The binder covered a patch of a bacterial SnoaL-like domain-containing protein where helices, strands and loops brought together exposed hydrophobic side chains and a few polar ones. Everything said here about structures and binding was computed, not measured.

Target sequence: MSESIILQLLLDERAIYRQLCRFAEAMDRREWHRLDDVLLEDAEADYGIGRRFGRAAIVTEMRSFLDGCGPTQHLLANVVIDVDGDAATSSAYVADMHVGLGDRAHLTFRTLGDYRDRWVRTPAGWRIAERIKHNRAHVGDMAVLGPGPQ

Starting binder, an 89-residue minibinder: MEEYEIEVNGLKIKFSYEDYIDSDGNKYTIFYVKATDEDGEEYEYLIVIDDNFELVSAFGVTDDPDNKEKFEIILKELKKFAKKKKEKQ

Backbone model:
């Protein structure tokens, strides 16, 4: 494998890694519009309860959990990225922390899970075409994910 | 919080709920669910449906086929509950 091919693969992996970080940050800041730069408009996802079709549906699902929370932090680790031309796959463990909002600020909730993503290269950069989330466990009080005070 | 109980095919389903309106005005119902089957196996879910009674999201669903089967049974019953609740409004 030539040095220029190896360099291109490393640059692609770095770009995908940065997109994973941007996704996590957008979720934790509730800056949902930023996912226009990370997910394809026609992206698909399955968070364990069946497939969702389109970026808008994916964002709706995430907002149903996160907009009612207090502070959250989605940390990614054990990231593996495999690039094959204009396509790629990745896997990453996610450890998240959710703290309740208002009267629930004393409650915490977190999950142990992973993301399995399929990527495509576009003229504007790498985008997620498909995200599969596997949830292995959770700890804490699910009431953290409730709507909180209006 | 008011707690409800339903039994279907030996599955005892205990739940409570909250109504939620997001910042864009979209309405959801969040169910907090604990269920026990005839063998004493316990299941815990959080289930969110929208104002059209469609599933939006859930936690507690795993890769275990029994867990997924119980989830689908519970979701069906919660949709019925939500529809009846709205009809009485």
């Amino acid at each position: 494998m030539s040095e220029s091919i190896i360099l291109q693969l490393l640059l692609d992996e770095r770009a995908i890694y940065r997109q994973l970080c941007r996704f996590a940050e957008a979720m934790d800041r509730r800056e949902w519009h930023r996912l226009d730069d990370v997910l394809l408009e026609d992206a698909e996802a399955d968070y364990g309860i069946g497939r969702r079709f389109g970026r808008a549906a994916i964002v709706t699902e995430m907002r149903s959990f996160l907009d009612g929370c207090g502070p959250t932090q989605h940390l990614l680790a054990n990231v593996v990225i495999d690039v094959d031309g204009d396509a790629a796959t990745s896997s990453a463990y996610v450890a998240d922390m959710h703290v309740g909002l208002g009267d629930r600020a004393h409650l915490t909730f977190r999950t142990l899970g992973d993301y399995r993503d399929r990527w495509v290269r576009t003229p504007a950069g790498w985008r997620i075409a498909e995200r599969i989330k596997h949830n292995r466990a959770h700890v804490g009080d699910m009431a953290v994910l409730g709507p909180g005070p209006q | 919080m008011e707690e409800y109980e339903i039994e279907v095919n030996g599955l005892k389903i205990k739940f409570s709920y909250e109504d939620y309106i997001d910042s864009d005005g979209n309405k959801y119902t969040i169910f907090y669910v604990k269920a026990t089957d005839e063998d004493g196996e316990e299941y815990e879910y959080l289930i969110v449906i929208d104002d059209n009674f469609e599933l939006v999201s859930a936690f507690g669903v795993t890769d275990d086929p029994d867990n997924k089967e119980k989830f689908e049974i519970i979701l069906k019953e919660l949709k019925k509950f939500a529809k009846k609740k709205k009809e009485k409004q």

At the outset, the binder's Phe59 lay against the target's Phe65, Phe109, Thr111 and Leu145. Its Leu55, Ala58, Val61 and Phe71 gathered around the target's Ile49, while other strand residues covered the target's Met142 and Pro147. Each new design was made from the best design so far and compared with it.

The first design carried E44Y, and its predicted grip on the target loosened. The binder's Glu44, in the fourth strand, had rested against the target's Met142. A ring can pack well on methionine, but this variant could not be placed with confidence, so the cause remained open.

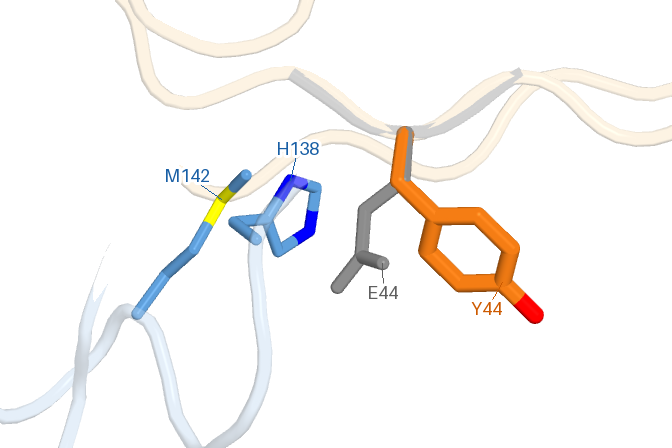
E44Y overlaid on the earlier pose near the target's His138 and Met142, with the old side chain gray, the new one orange and target residues blue. Only one of the repeated predictions is pictured each time, with dashes for its possible hydrogen bonds; only those that persist from model to model count as bonds in the text.

Combining Y28L, L46E, L55I and F71L gave a design that performed worse in the predictions. The binder's Tyr28 had grazed the target's Thr60, Leu46 had covered Met142 and Leu145, and Leu55 and Phe71 had touched Ile49. No reliable pose emerged. A charge on the hydrophobic patch under position 46 was plausibly costly, though no mutation could be singled out.

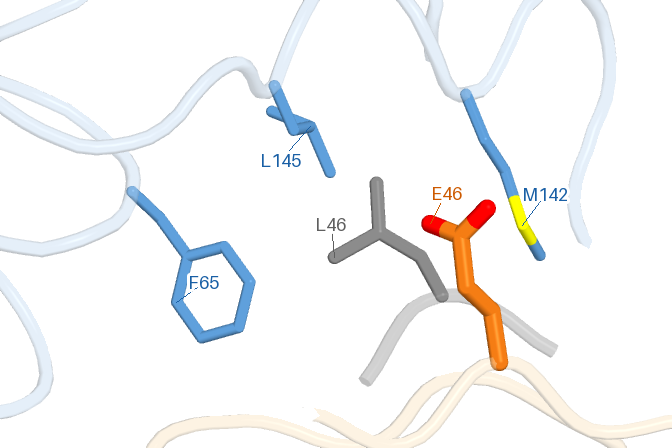
L46E beside the target's Phe65, Met142 and Leu145.

With L46V alone, the binder seemed likely to bind about as strongly as before. The shorter side chain, in the fourth strand, kept the target's Met142 but no longer reached Leu145. Elsewhere, the binder's Tyr20 gained a hydrogen bond to the target's Ser64 backbone, and its Tyr32 lost Met142. Position 46 apparently tolerated a smaller nonpolar residue, but the mutation was not kept.

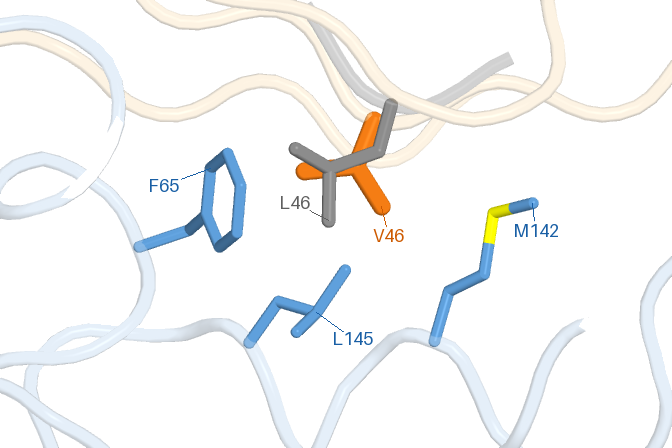
L46V with the target's Phe65, Met142 and Leu145.

Y32M, E44D, S57A and F71L together were computed to fall below the best design so far. The binder's Tyr32 and Glu44 had shared the target's Met142, and Phe71 had met Ile49. Its Ser57 had packed against the target's Glu61 and Phe65 and hydrogen-bonded to Ser64. Two rings and that hydroxyl went at once, and the uncertain pose could not show which mattered.

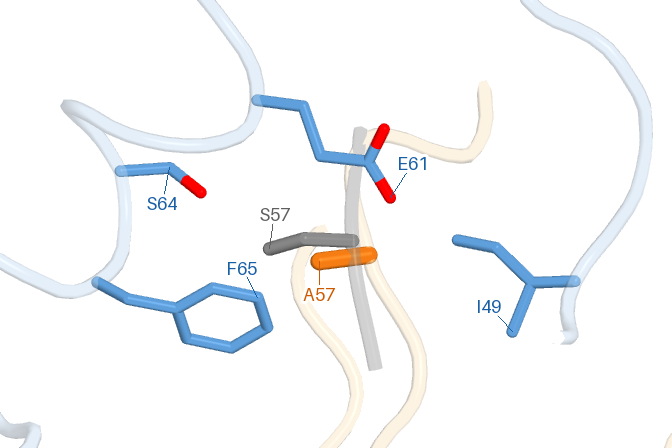
S57A superimposed on the earlier pose, near the target's Ile49, Glu61, Ser64 and Phe65.

Y32H neither tightened nor loosened the modelled grip, and was set aside. The binder's Tyr32, in the third strand, had lain on the target's Met142 and Ala143. Histidine offered a smaller, more polar ring, but its placement was too doubtful to say whether it did the same job.

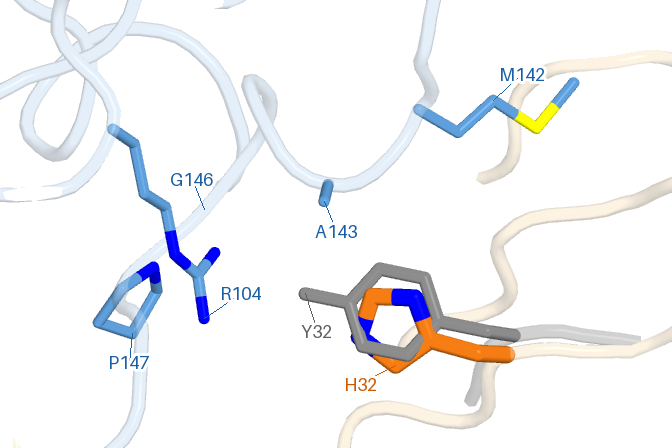
Y32H near the target's Arg104, Met142, Ala143, Gly146 and Pro147.

The D22L design performed better against the target in the predictions. The binder's Asp22, in the second strand, had made no lasting contact, whereas leucine packed against the target's Arg63 and Asp67. Charged side chains have nonpolar stems that a leucine can lean on, and removing a negative charge near Asp67 may also have helped. The binder's Tyr20 gained a hydrogen bond to the target's Ser64 backbone, and its Tyr28 settled on Thr60. This became the best design so far.

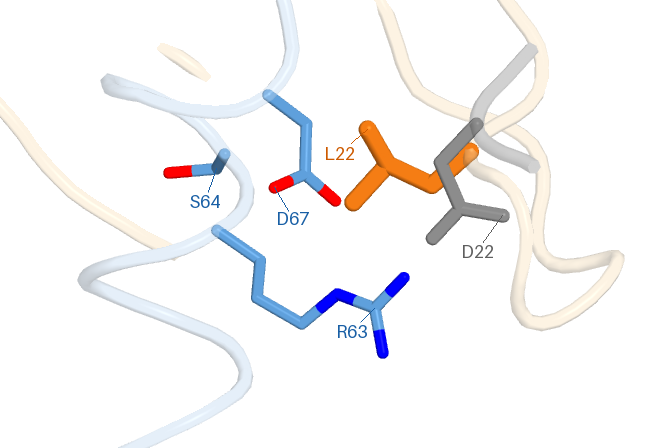
D22L alongside the target's Arg63, Ser64 and Asp67.

A design with L22F, V56R, F59I and D63N was expected to bind far less strongly. The binder's Val56 had made a backbone hydrogen bond to the target's Arg52, and its Asp63 had hydrogen-bonded to His134. The set also enlarged the new Leu22 and took away the Phe59 ring. Isoleucine may have filled that broad hydrophobic site poorly, but with four changes and no dependable pose, this was only a guess.

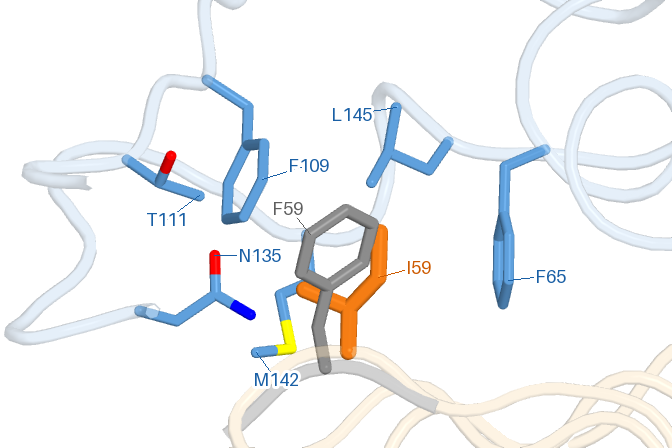
F59I among the target's Phe65, Phe109, Thr111, Asn135, Met142 and Leu145.

The calculations placed E18L below the best design so far. The binder's Glu18, in the second strand, had formed a salt bridge with the target's Arg104 and packed on Pro147. Leucine could not pair with a charge, which might explain the drop, although the variant's position on the target was unresolved.

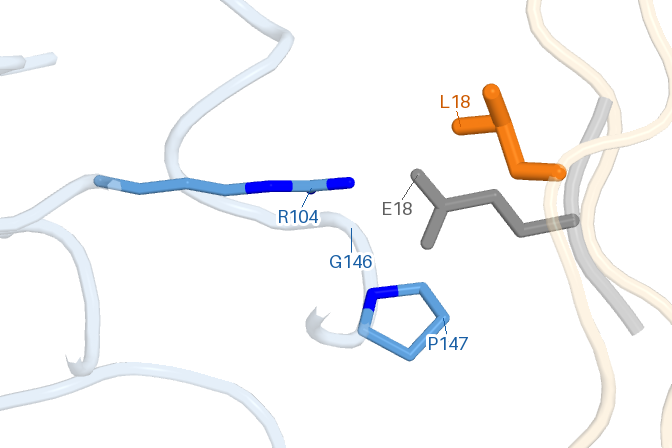
E18L near the target's Arg104, Gly146 and Pro147.

With Y20H, L22D, Y45F and A58D, the predicted grip loosened greatly. The binder's Tyr20 had bridged the target's Ser64 and Pro147, Tyr45 had only brushed Met142, and Ala58 had sat against Ile49. L22D reversed the earlier gain, and A58D put a charge where a methyl group had met a hydrophobic side chain. Both were plausible costs, but no trustworthy pose was found.

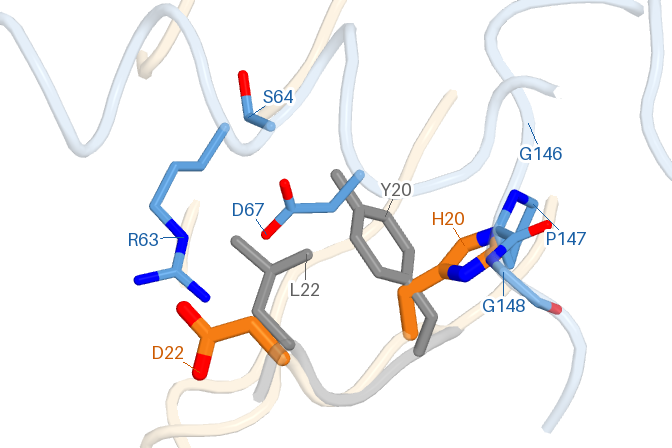
Y20H and L22D laid onto the earlier pose, with the target's Arg63, Ser64, Asp67 and Gly146 to Gly148.

The design bearing N26D, Y45F, S57A and F59P performed far worse in the modelling. The binder's Asn26 and Tyr45 had contributed little direct contact, while Ser57 and Phe59, in the fifth strand, had both touched the target's Phe65. Proline removed the ring and a backbone amide hydrogen, so it could have disrupted the strand itself. The pose was uncertain, and proline's share could not be separated from the rest.

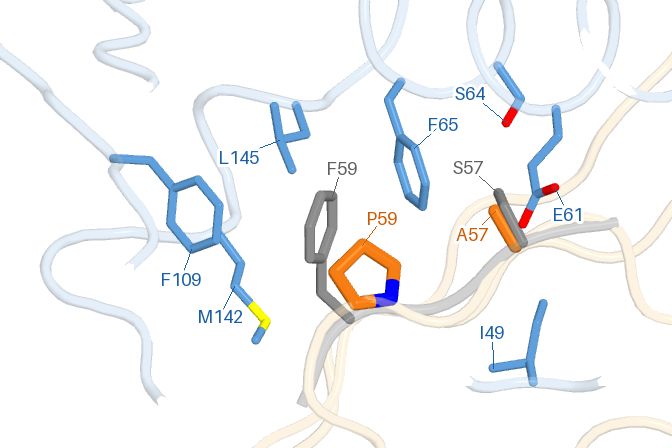
F59P and S57A overlaid on the earlier pose, near target residues including Ser64, Phe65, Phe109 and Leu145.

L22Y, E44W, V56K and S57H in combination also seemed likely to bind far less strongly. Every replacement was larger, at binder positions that had faced the target's Arg63 and Asp67, Met142, Arg52 and Ser64, respectively. Crowding was a reasonable suspicion, though there was no convincing pose in which to check it.

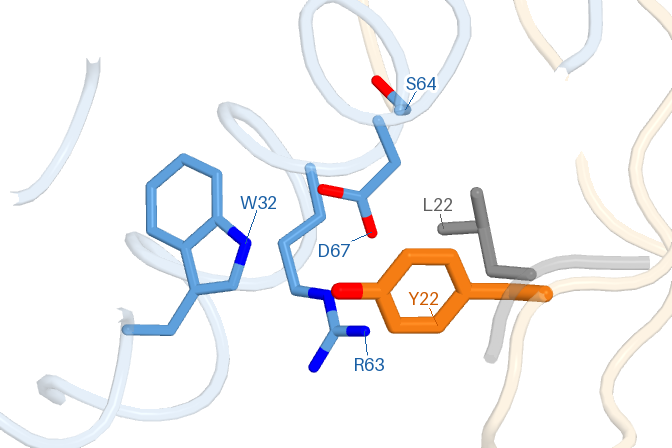
L22Y superimposed on the earlier pose, beside the target's Trp32, Arg63, Ser64 and Asp67.

I30M came out above the best design so far in the calculations, and was carried forward. The binder's Ile30, in the third strand, had by then only skimmed the target's Leu145, Gly146 and Pro147. Methionine packed on all three and reached Phe65, probably because its long, unbranched chain could follow the surface. The binder's Tyr20 and the backbone of its Ile21 also engaged the target's Gln150, while its Tyr32 lost Met142.

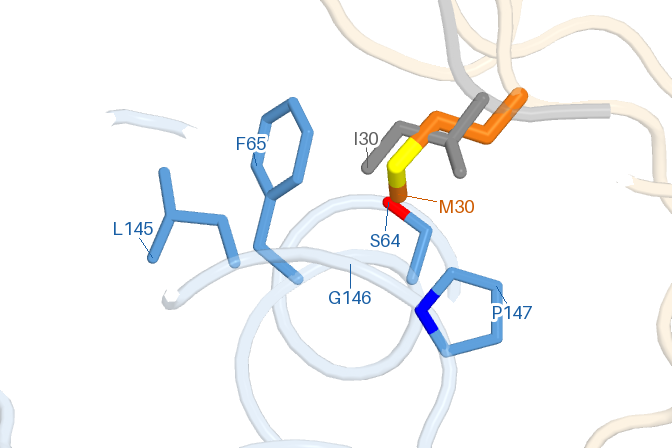
I30M with the target's Ser64, Phe65, Leu145, Gly146 and Pro147.

Y32W loosened the computed grip. The binder's Tyr32 had been in light contact with the target's Ala143, Gly146 and Pro147. Tryptophan packed on Pro147 alone, and both recent contacts with the target's Gln150 disappeared. In these surroundings, the larger ring seemed to cost more than it added.

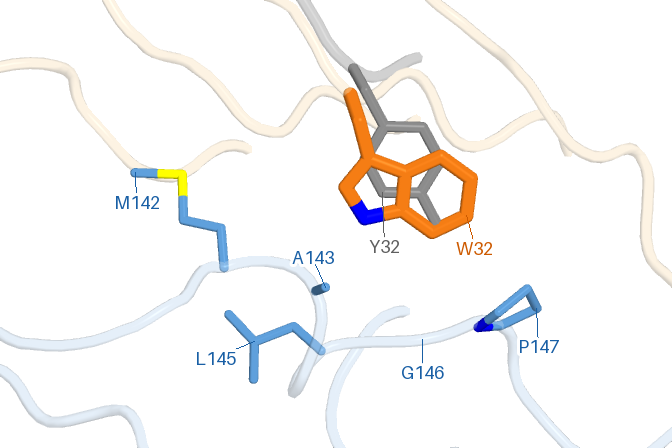
Y32W near the target's Met142, Ala143 and Leu145 to Pro147.

The M1P design was predicted to perform worse against the target. Neither methionine nor proline at the binder's amino terminus held a steady contact, so the interface offered no explanation.

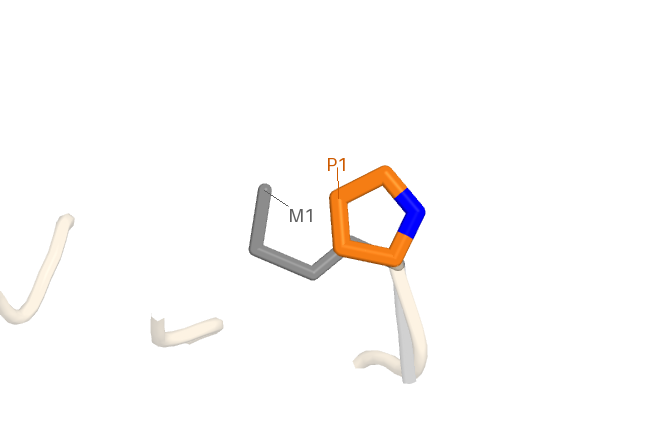
M1P, with no target residue close enough to be drawn.

A design combining Y20F, Y32W, L46A and S57G was expected to bind far more strongly, and became the best design so far. This time the binder's Trp32 hydrogen-bonded to the target's Met142 backbone and spread across Met142, Pro147, Gly148 and Pro149. Phe20 lacked the hydroxyl for the bond to the target's Ser64 but packed on Ser64 and Pro147. Ala46 touched Met142 where leucine had been covering Phe65 and Leu145, and Gly57 gave up serine's hydrogen bond for glancing contacts.

Elsewhere, the binder's Met1, Glu18 and Glu44 picked up the target's Pro149, Gln150 and His138, respectively, while its Ile21 lost Gln150 and its Ala58 lost Ile49. Since Y32W alone had been unfavorable, the smaller residues may have let the sheet settle so that tryptophan fitted. No single mutation could claim the gain.

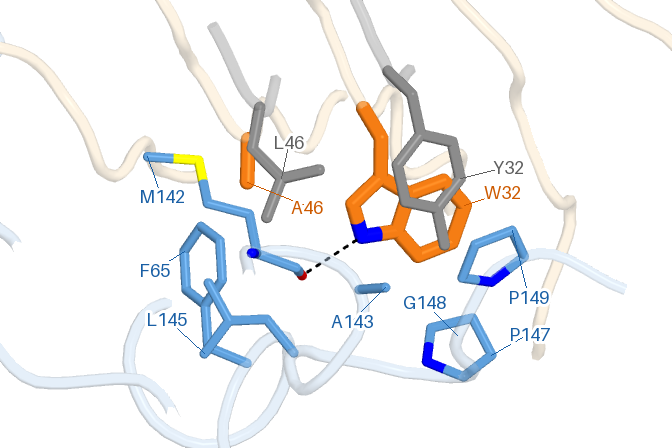
Y32W and L46A near target residues including Phe65, Met142, Leu145 and Pro147 to Pro149.

The calculations put S16T level with the best design so far, and it was not kept. The binder's Ser16, in the second strand, had grazed the target's Pro149. Threonine, with its extra methyl group, packed against it, but the added contact brought no evident benefit.

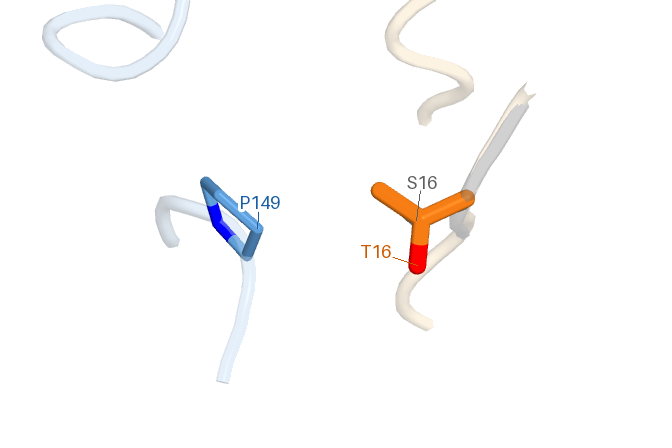
S16T beside the target's Pro149.

The best design overall therefore carried Y20F, D22L, I30M, Y32W, L46A and S57G. It was predicted to bind far better than the starting binder, with a confidently modelled interface.

Final sequence: MEEYEIEVNGLKIKFSYEDFILSDGNKYTMFWVKATDEDGEEYEYAIVIDDNFELVGAFGVTDDPDNKEKFEIILKELKKFAKKKKEKQ

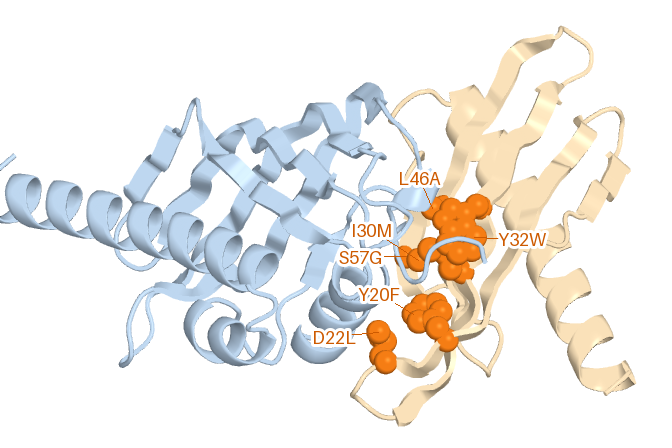
The final complex, with the target pale blue, the binder pale orange and side chains that differ from the start as orange spheres.

For this target, the predictions favored a binder sheet with closely fitted nonpolar side chains. Single mutations supported leucine at binder position 22, against the target's Arg63, and flexible methionine at 30, spanning Phe65 and Leu145 to Pro147. Tryptophan at 32 covered the target's Met142 and Pro147 to Pro149, but was favored only together with phenylalanine at 20, alanine at 46 and glycine at 57.

The best design also retained the binder's Phe59 on the target's Phe65, Phe109, Thr111 and Leu145, and its Leu55, Val61 and Phe71 around Ile49, though none was tested alone. Glutamate was preferred to leucine at binder position 18, even if the final model lacked its salt bridge, and to tyrosine at 44, where it ended up hydrogen-bonded to the target's His138. With less certainty, because the mutations came in groups, the predictions argued against negative charges at 46 and 58, losing the ring at 59, and adding bulk at 22, 56 and 57.